# Mutating a minibinder against signal recognition particle 19 kDa protein

The target was the signal recognition particle 19 kDa protein from a Candidatus Bathyarchaeota archaeon.

Target sequence: MRRRDSIVLWPVYFDSTKTRREGRRLPKKFCVPSPNVVMLENAVRNLGLSYEVQQEAFYPRLPWIKMGSIIVRKSGESKSRVMRRIASELMKLSGGPFGKNLNN

Starting binder sequence: HMSPAEILRELRAVTRLFHRTQSRILRLISEARARGNDKMELTLEQFYNIGSAILMRIADLHARGELQAMLADFAELRRLYRRLAEYVAANQ

Here is the predicted structure of the unmutated complex.
């Protein structure tokens, strides 16, 4: 049987509009405003990571709102390194100074 | 003009609509991706992102107790989802 080295990532982890008490997990400078699970999925796909979207996950502080989460396979990387890579990709996708067309 | 109780009932209805519709958009994105329809995939992602942003504004207004201000966002979300339905119908 295969074993998977996976982590669960919530959009709020990367949300520059939230405090750490509200669920942010990275410094604001590595975050984007109001990310959602589609933005996370696109970042994870661009990095070539294996993942699964979980649509039914509830937003931590607003339990009547389902905002989803994403399960990502680390494939031997540390959780913090994977999160840092995803955060960097999210910043590029949100319209950073270089945009998608400058990545070649 | 709506009473606070009516606004909160509409909030519950709008939240249920949001959950169903955003789940449907995710399925439609997955289907468009599987068919290699990049334009449809990107367009559906725009619908998803806009719907998510509107719901987050509603949640912020609710947390601040600004109930009457939510009415415009309720209408905006319903209008977005009507345009989504038109888009899907036009593109099968």
């Amino acid at each position: 049987m295969r074993r998977r080295d996976s982590i669960v990532l919530w959009p709020v982890y990367f949300d520059s509009t939230k405090t750490r008490r509200e669920g942010r997990r990275l410094p604001k400078k590595f975050c984007v405003p109001s990310p959602n699970v589609v933005m996370l999925e696109n970042a994870v796909r661009n990095l070539g990571l294996s993942y699964e979207v979980q649509q039914e996950a509830f937003y931590p502080r607003l339990p009547w709102i389902k905002m989803g989460s994403i399960i990502v396979r680390k494939s031997g990387e540390s959780k913090s390194r994977v999160m840092r890579r995803i955060a960097s990709e999210l910043m590029k996708l949100s319209g950073g100074p270089f945009g998608k067309n400058l990545n070649n | 003009h709506m009473s606070p109780a009516e606004i909160l009932r509409e909030l519950r209805a709008v939240t249920r609509l949001f959950h169903r519709t955003q789940s449907r958009i995710l399925r439609l994105i997955s289907e468009a991706r599987a068919r290699g329809n990049d334009k449809m995939e990107l367009t559906l992602e725009q619908f998803y992102n806009i719907g998510s942003a509107i719901l987050m504004r509603i949640a912020d207004l609710h947390a601040r107790g600004e109930l009457q201000a939510m009415l415009a966002d309720f209408a905006e979300l319903r209008r977005l989802y009507r345009r989504l339905a038109e888009y899907v119908a036009a593109n099968q």

Every structure and outcome here came from computational prediction, and no affinity was measured.

## The contact faces of helices 1 and 2

The first mutant, F18Y/S52N, was predicted to bind far worse than the starting design, which remained the baseline. Binder Phe18 on helix 1 had rested against target Met67, and binder Ser52 on helix 2 against target Asn36. Both mutations added polar bulk, but the mutant could not be placed reliably on the target, so the cause stayed unclear.

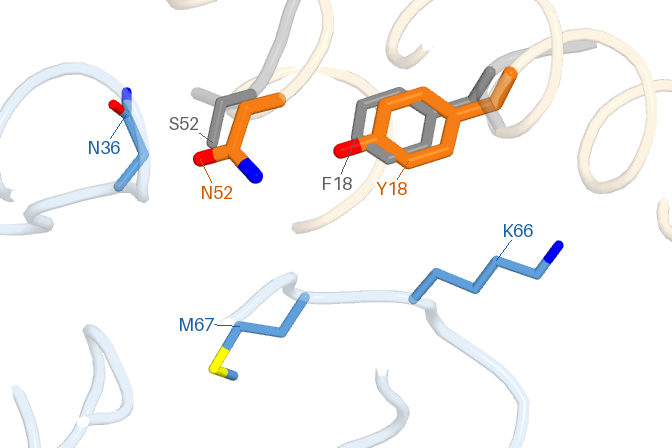
S52N and F18Y near target Asn36, Lys66 and Met67, with old side chains gray, new ones orange and target residues blue. Only one of the repeated predictions is pictured each time, with dashes for its possible hydrogen bonds; some don't hold up in repeat predictions, and the text doesn't count them.

F18W/R33F also gave much worse predicted binding, with no dependable model of the complex. Binder Arg33 had formed a salt bridge with target Glu41 while lying against the like-charged target Arg45. Phenylalanine would remove that repulsion but also the bridge, and tryptophan may have been too bulky beside target Met67.

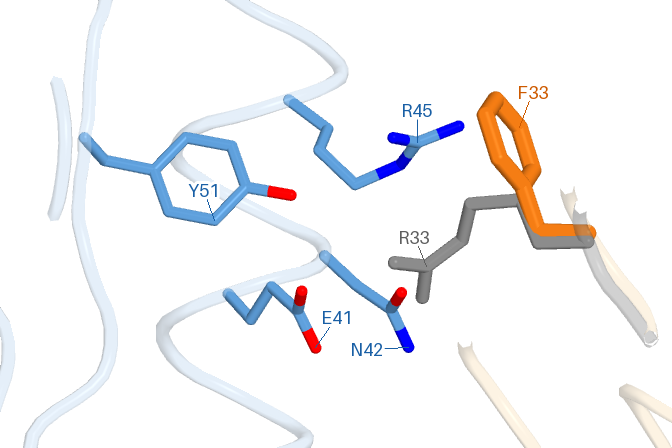
R33F, overlaid on the baseline complex, near target Glu41, Asn42 and Arg45.

For L26T/Y48R/D60I/H62R, predicted binding was far worse. In the baseline, binder Leu26 touched target Gln55, binder Tyr48 covered target Asn36, Val37 and Val38, binder Asp60 paired with target Lys18, and binder His62 met target Trp64. Losing a salt bridge and putting a charge beside two valines were both plausible costs, though the mutant's placement was too uncertain to tell.

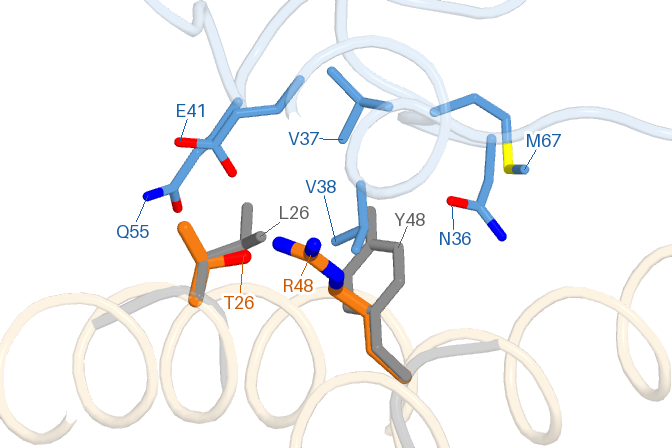
Y48R and L26T, overlaid on the baseline complex, near target Asn36, Val37, Val38 and Gln55.

Mutant H19V/Y48F was predicted to bind much worse and found no clear binding position. Binder His19 had hydrogen-bonded to the backbone of target Trp64 and Lys66, which a valine side chain cannot do. Binder position 48 lost only its hydroxyl, but the two effects could not be separated.

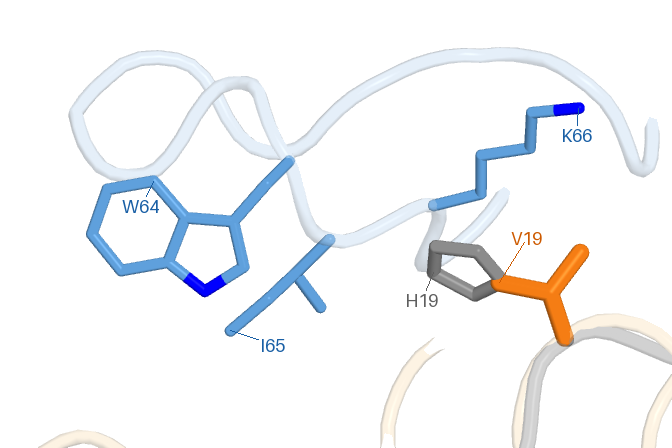
H19V, overlaid on the baseline complex, beside target Trp64, Ile65 and Lys66.

Combining F18H/R33I/Y48L/S52K made expected binding far worse. The binder gave up the arginine paired with target Glu41 and the ring covering target Val37 and Val38, and gained a long, charged side chain where serine had met target Asn36. Without a trustworthy structure, no single mutation could be blamed.

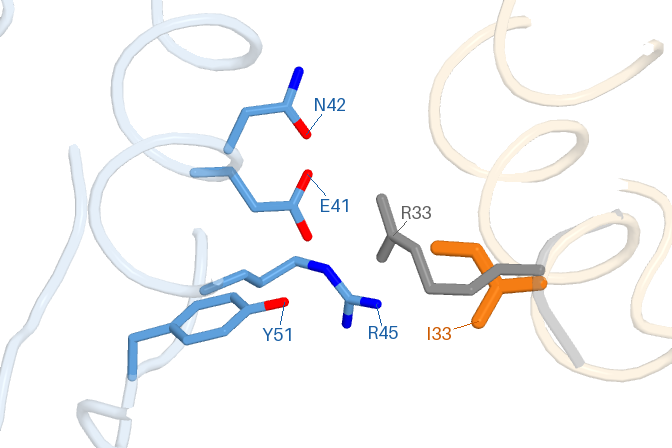
R33I, overlaid on the baseline complex, near target Glu41, Asn42 and Arg45.

## The target's Trp64 loop and Val38 helix

H19N was predicted to bind better and became the baseline. Binder Asn19 kept the hydrogen bonds to the backbone of target Trp64 and Lys66. It no longer leaned on target Ile65, which binder Phe18 now touched, and binder His62 lost contact with target Trp64. The compact amide probably satisfied the loop backbone while letting its neighbours settle more comfortably.

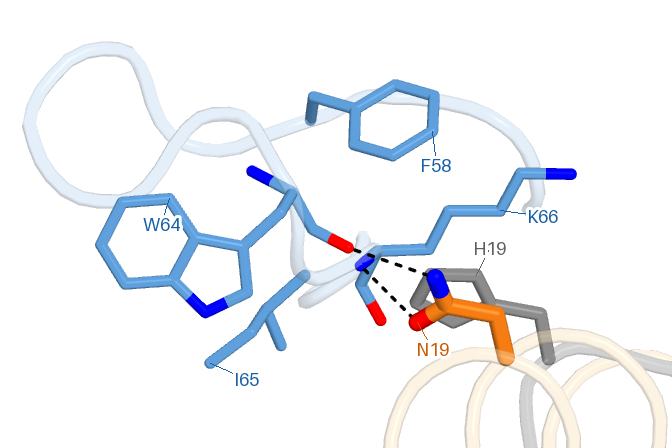
H19N with target Phe58, Trp64, Ile65 and Lys66.

On this baseline, F18Y/S23L/E41R/Y48K had far worse predicted binding and no reliable placement. Binder Glu41 had formed a salt bridge with target Arg45, so reversing its charge probably introduced repulsion. The mutant also traded its Tyr48 ring for lysine and enlarged the side chains near target Ile65 and Gln55, any of which could have contributed.

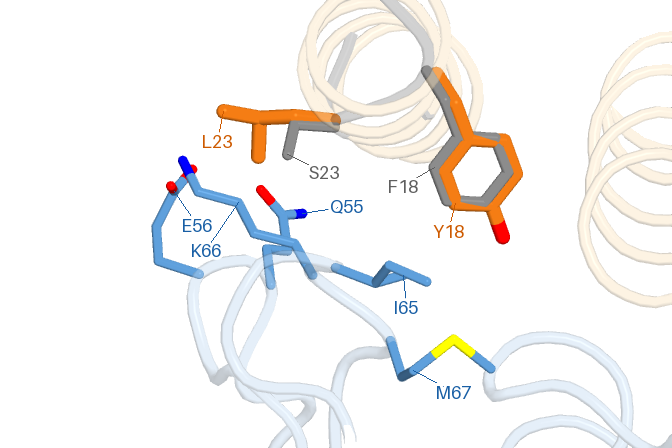
S23L and F18Y, overlaid on the baseline complex, near target Gln55, Ile65 and Met67.

I29M/Y48M was likewise expected to bind much worse. Binder Ile29 had only grazed target Val38, whereas binder Tyr48 lay across target Asn36, Val37 and Val38. A flexible methionine may have been a poor substitute for that flat ring, although the model was too uncertain to show new contacts.

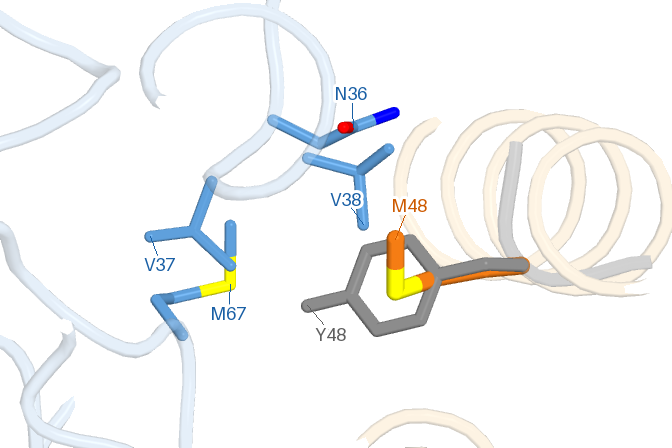
Y48M, overlaid on the baseline complex, beside target Asn36, Val37 and Val38.

With N19Q alone, predicted binding became far worse. Binder Gln19 still hydrogen-bonded to the backbone of target Trp64, but lost both the bond and the packing with target Lys66. Renewed contact between binder His62 and target Trp64 did not compensate. Glutamine carries the same amide one methylene farther out, which suggested that reach mattered as well as chemistry.

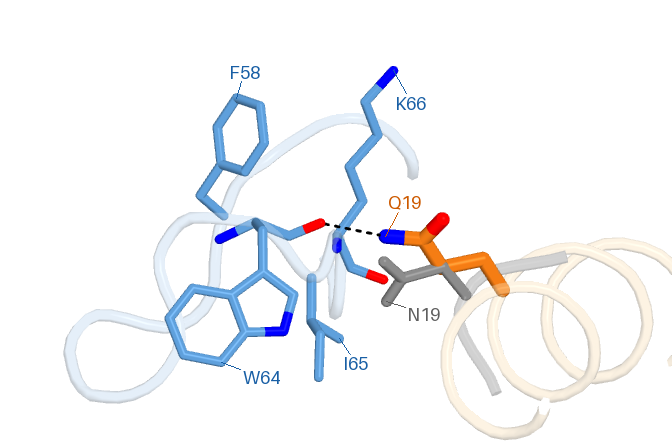
N19Q with target Phe58, Trp64, Ile65 and Lys66.

The prediction for F18Q/L26R/R33Y/I50V was much worse binding, without a well-defined complex. Polar side chains replaced the hydrophobic ones against target Ile65 and Gln55, and tyrosine could not keep the salt bridge to target Glu41. Binder Ile50 had made no consistent contact, so it seemed the least likely cause.

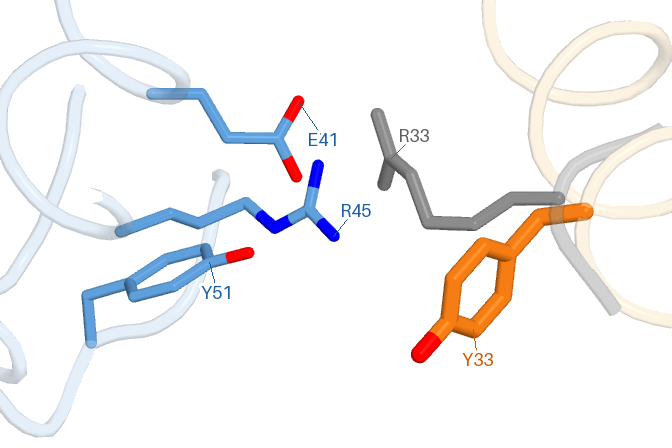
R33Y, overlaid on the baseline complex, near target Glu41, Arg45 and Tyr51.

The single mutant E45D was predicted to bind far worse. Binder Glu45 had lain against target Val38, and aspartate kept its charge while removing a methylene. No convincing binding position emerged. The shorter side chain may have failed to reach the valine, or its lower helix propensity may have unsettled helix 2.

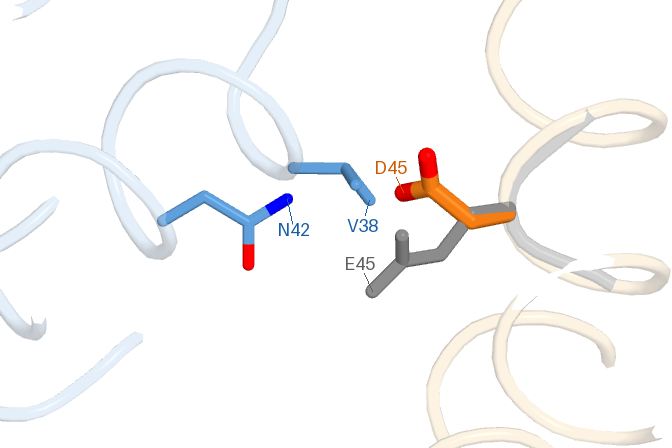
E45D, overlaid on the baseline complex, beside target Val38 and Asn42.

Computed binding for Y48W/M56L was much worse, with the placement again unresolved. Tryptophan kept binder position 48 aromatic but may have crowded target Val37 and Val38. Alternatively, branched leucine may have fitted poorly where binder Met56 had touched target Met67. The baseline still carried only H19N.

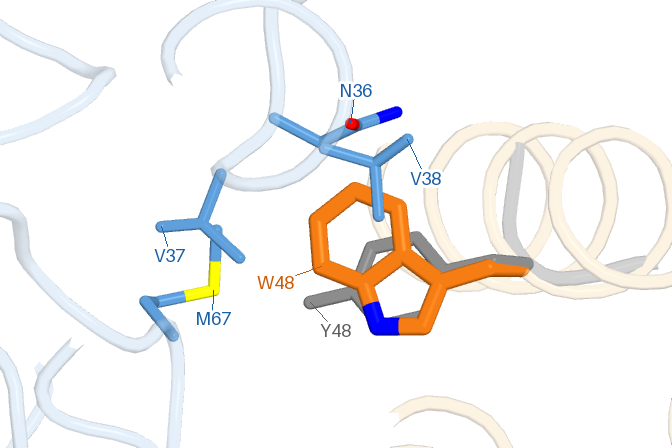
Y48W, overlaid on the baseline complex, near target Asn36, Val37, Val38 and Met67.

## The interface edges and the target's C-terminal tail

Mutant T15A/S30R was predicted to bind better, and both mutations were carried forward. Binder Ser30 had lacked a steady partner, whereas Arg30 reached target Glu41 to form a salt bridge. Binder Thr15 had touched target Trp64 and Ile65, and alanine kept only the latter contact. The new charge pair was a plausible source of the gain, but neither mutation was tried alone.

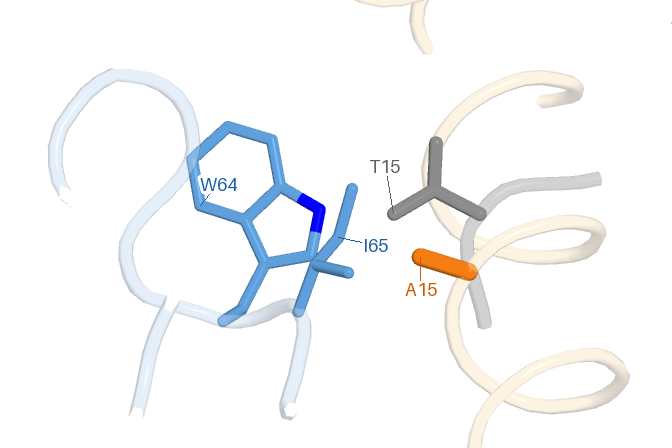
T15A beside target Trp64 and Ile65.

F18Y/Q46R/L61Y/A72P gave better predicted binding and became the baseline. Binder Arg46 reached target Asn104, where glutamine had made no lasting contact. Binder Tyr18 stayed on target Ile65 but left target Met67, and binder Asn19 picked up contact with that same isoleucine. Binder positions 61 and 72 had no steady target contact before or after. Credit could not be divided, but Tyr18, present in two earlier rejected mutants, was evidently tolerated in this setting.

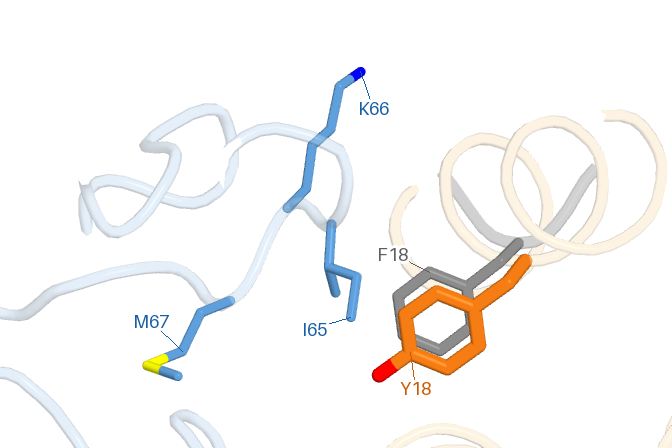
F18Y with target Ile65, Lys66 and Met67.

A59K was predicted to bind far worse than this baseline. Binder Ala59 had sat against target Trp64, and lysine spread across target Leu62, Trp64 and Ile65. The broader contact probably came at the price of forcing a long, charged side chain into a hydrophobic patch.

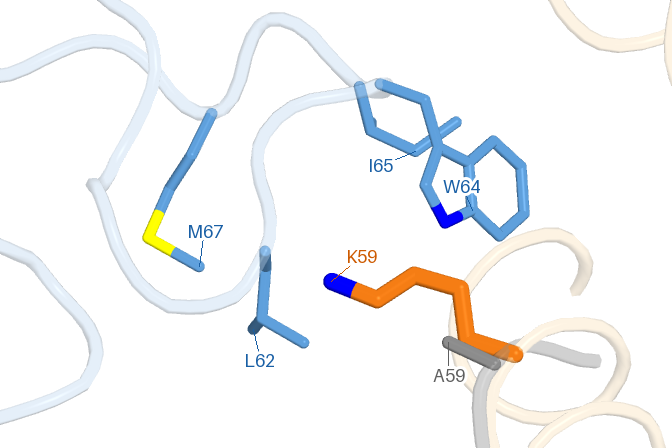
A59K among target Leu62, Trp64, Ile65 and Met67.

Predicted binding was worse for L11N/R46L. Binder Leu11 had packed against target Trp64, which asparagine only brushed. Binder Leu46 lost the contact with target Asn104 and scarcely reached target Phe98 and Leu102. Either loss might have outweighed the contact regained between binder Met56 and target Met67.

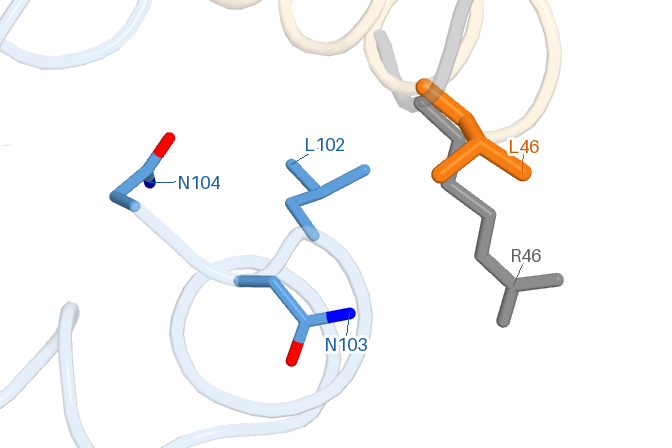
R46L near target Leu102, Asn103 and Asn104.

E45Q/R46Q was also predicted to bind worse and was set aside. Binder Gln45 preserved glutamate's packing against target Val38 and its hydrogen bond to target Asn42. Binder Gln46, however, lost target Asn104, and binder Asn19 lost target Ile65. The contacts pointed toward the removal of Arg46, although the missing charge at position 45 could also have mattered.

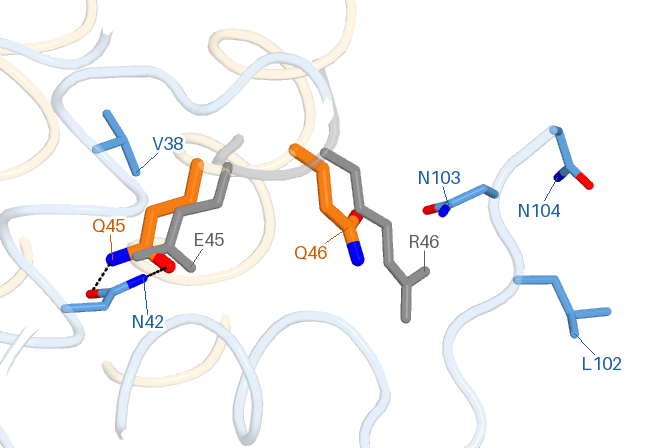
E45Q and R46Q with target Val38, Asn42, Leu102 and Asn104.

## The whole interface

The best design carried T15A/F18Y/H19N/S30R/Q46R/L61Y/A72P. It was predicted to bind far better than the start, and its interface was modelled with confidence.

Final binder sequence: HMSPAEILRELRAVARLYNRTQSRILRLIREARARGNDKMELTLERFYNIGSAILMRIADYHARGELQAMLPDFAELRRLYRRLAEYVAANQ

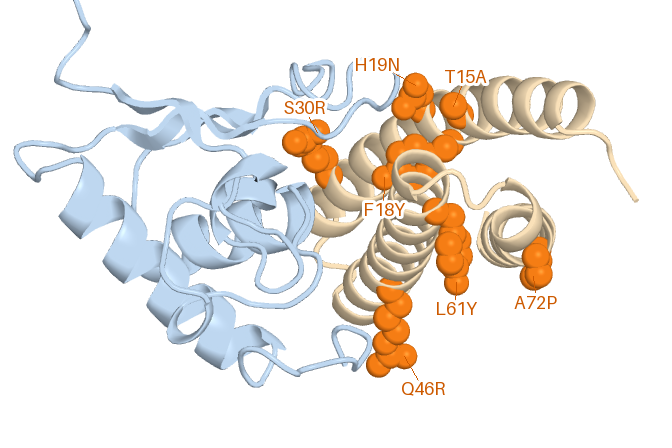
The final complex, with the target pale blue, the binder pale orange and side chains that differ from the start as orange spheres.

At the target's Trp64 loop, the predictions favored a short amide surrounded by largely nonpolar packing. Binder Asn19 bonded to the backbone of target Trp64 and Lys66, and single mutations placed it above both histidine and glutamine. Binder Leu11, Ala15 and Ala59 lay against target Trp64, binder Tyr18 and Leu55 against target Ile65, and binder Met56 against target Leu62.

Along the target's Val38 helix, they favored keeping binder Tyr48 over the valines, with a side chain of glutamate's length at binder position 45 reaching target Val38 and Asn42. Binder Asn49 and Ser52 offered small polar partners to target Asn36. Every mutant that replaced Tyr48 was predicted to bind far worse, though each carried other mutations too.

Around these patches, the favored design matched charges: binder Arg33 with target Glu41, binder Glu41 with target Arg45, and binder Asp60 with target Lys18. Long arginines at binder positions 30 and 46 accompanied predicted gains, without being tested alone. Arg46 touched target Asn104, while in the final model Arg30 hydrogen-bonded to target Gln55 in place of its earlier salt bridge.

The predictions argued most directly against lengthening binder Asn19 to glutamine, shortening binder Glu45 to aspartate, and replacing the small binder Ala59 with lysine beside the target's hydrophobic loop residues.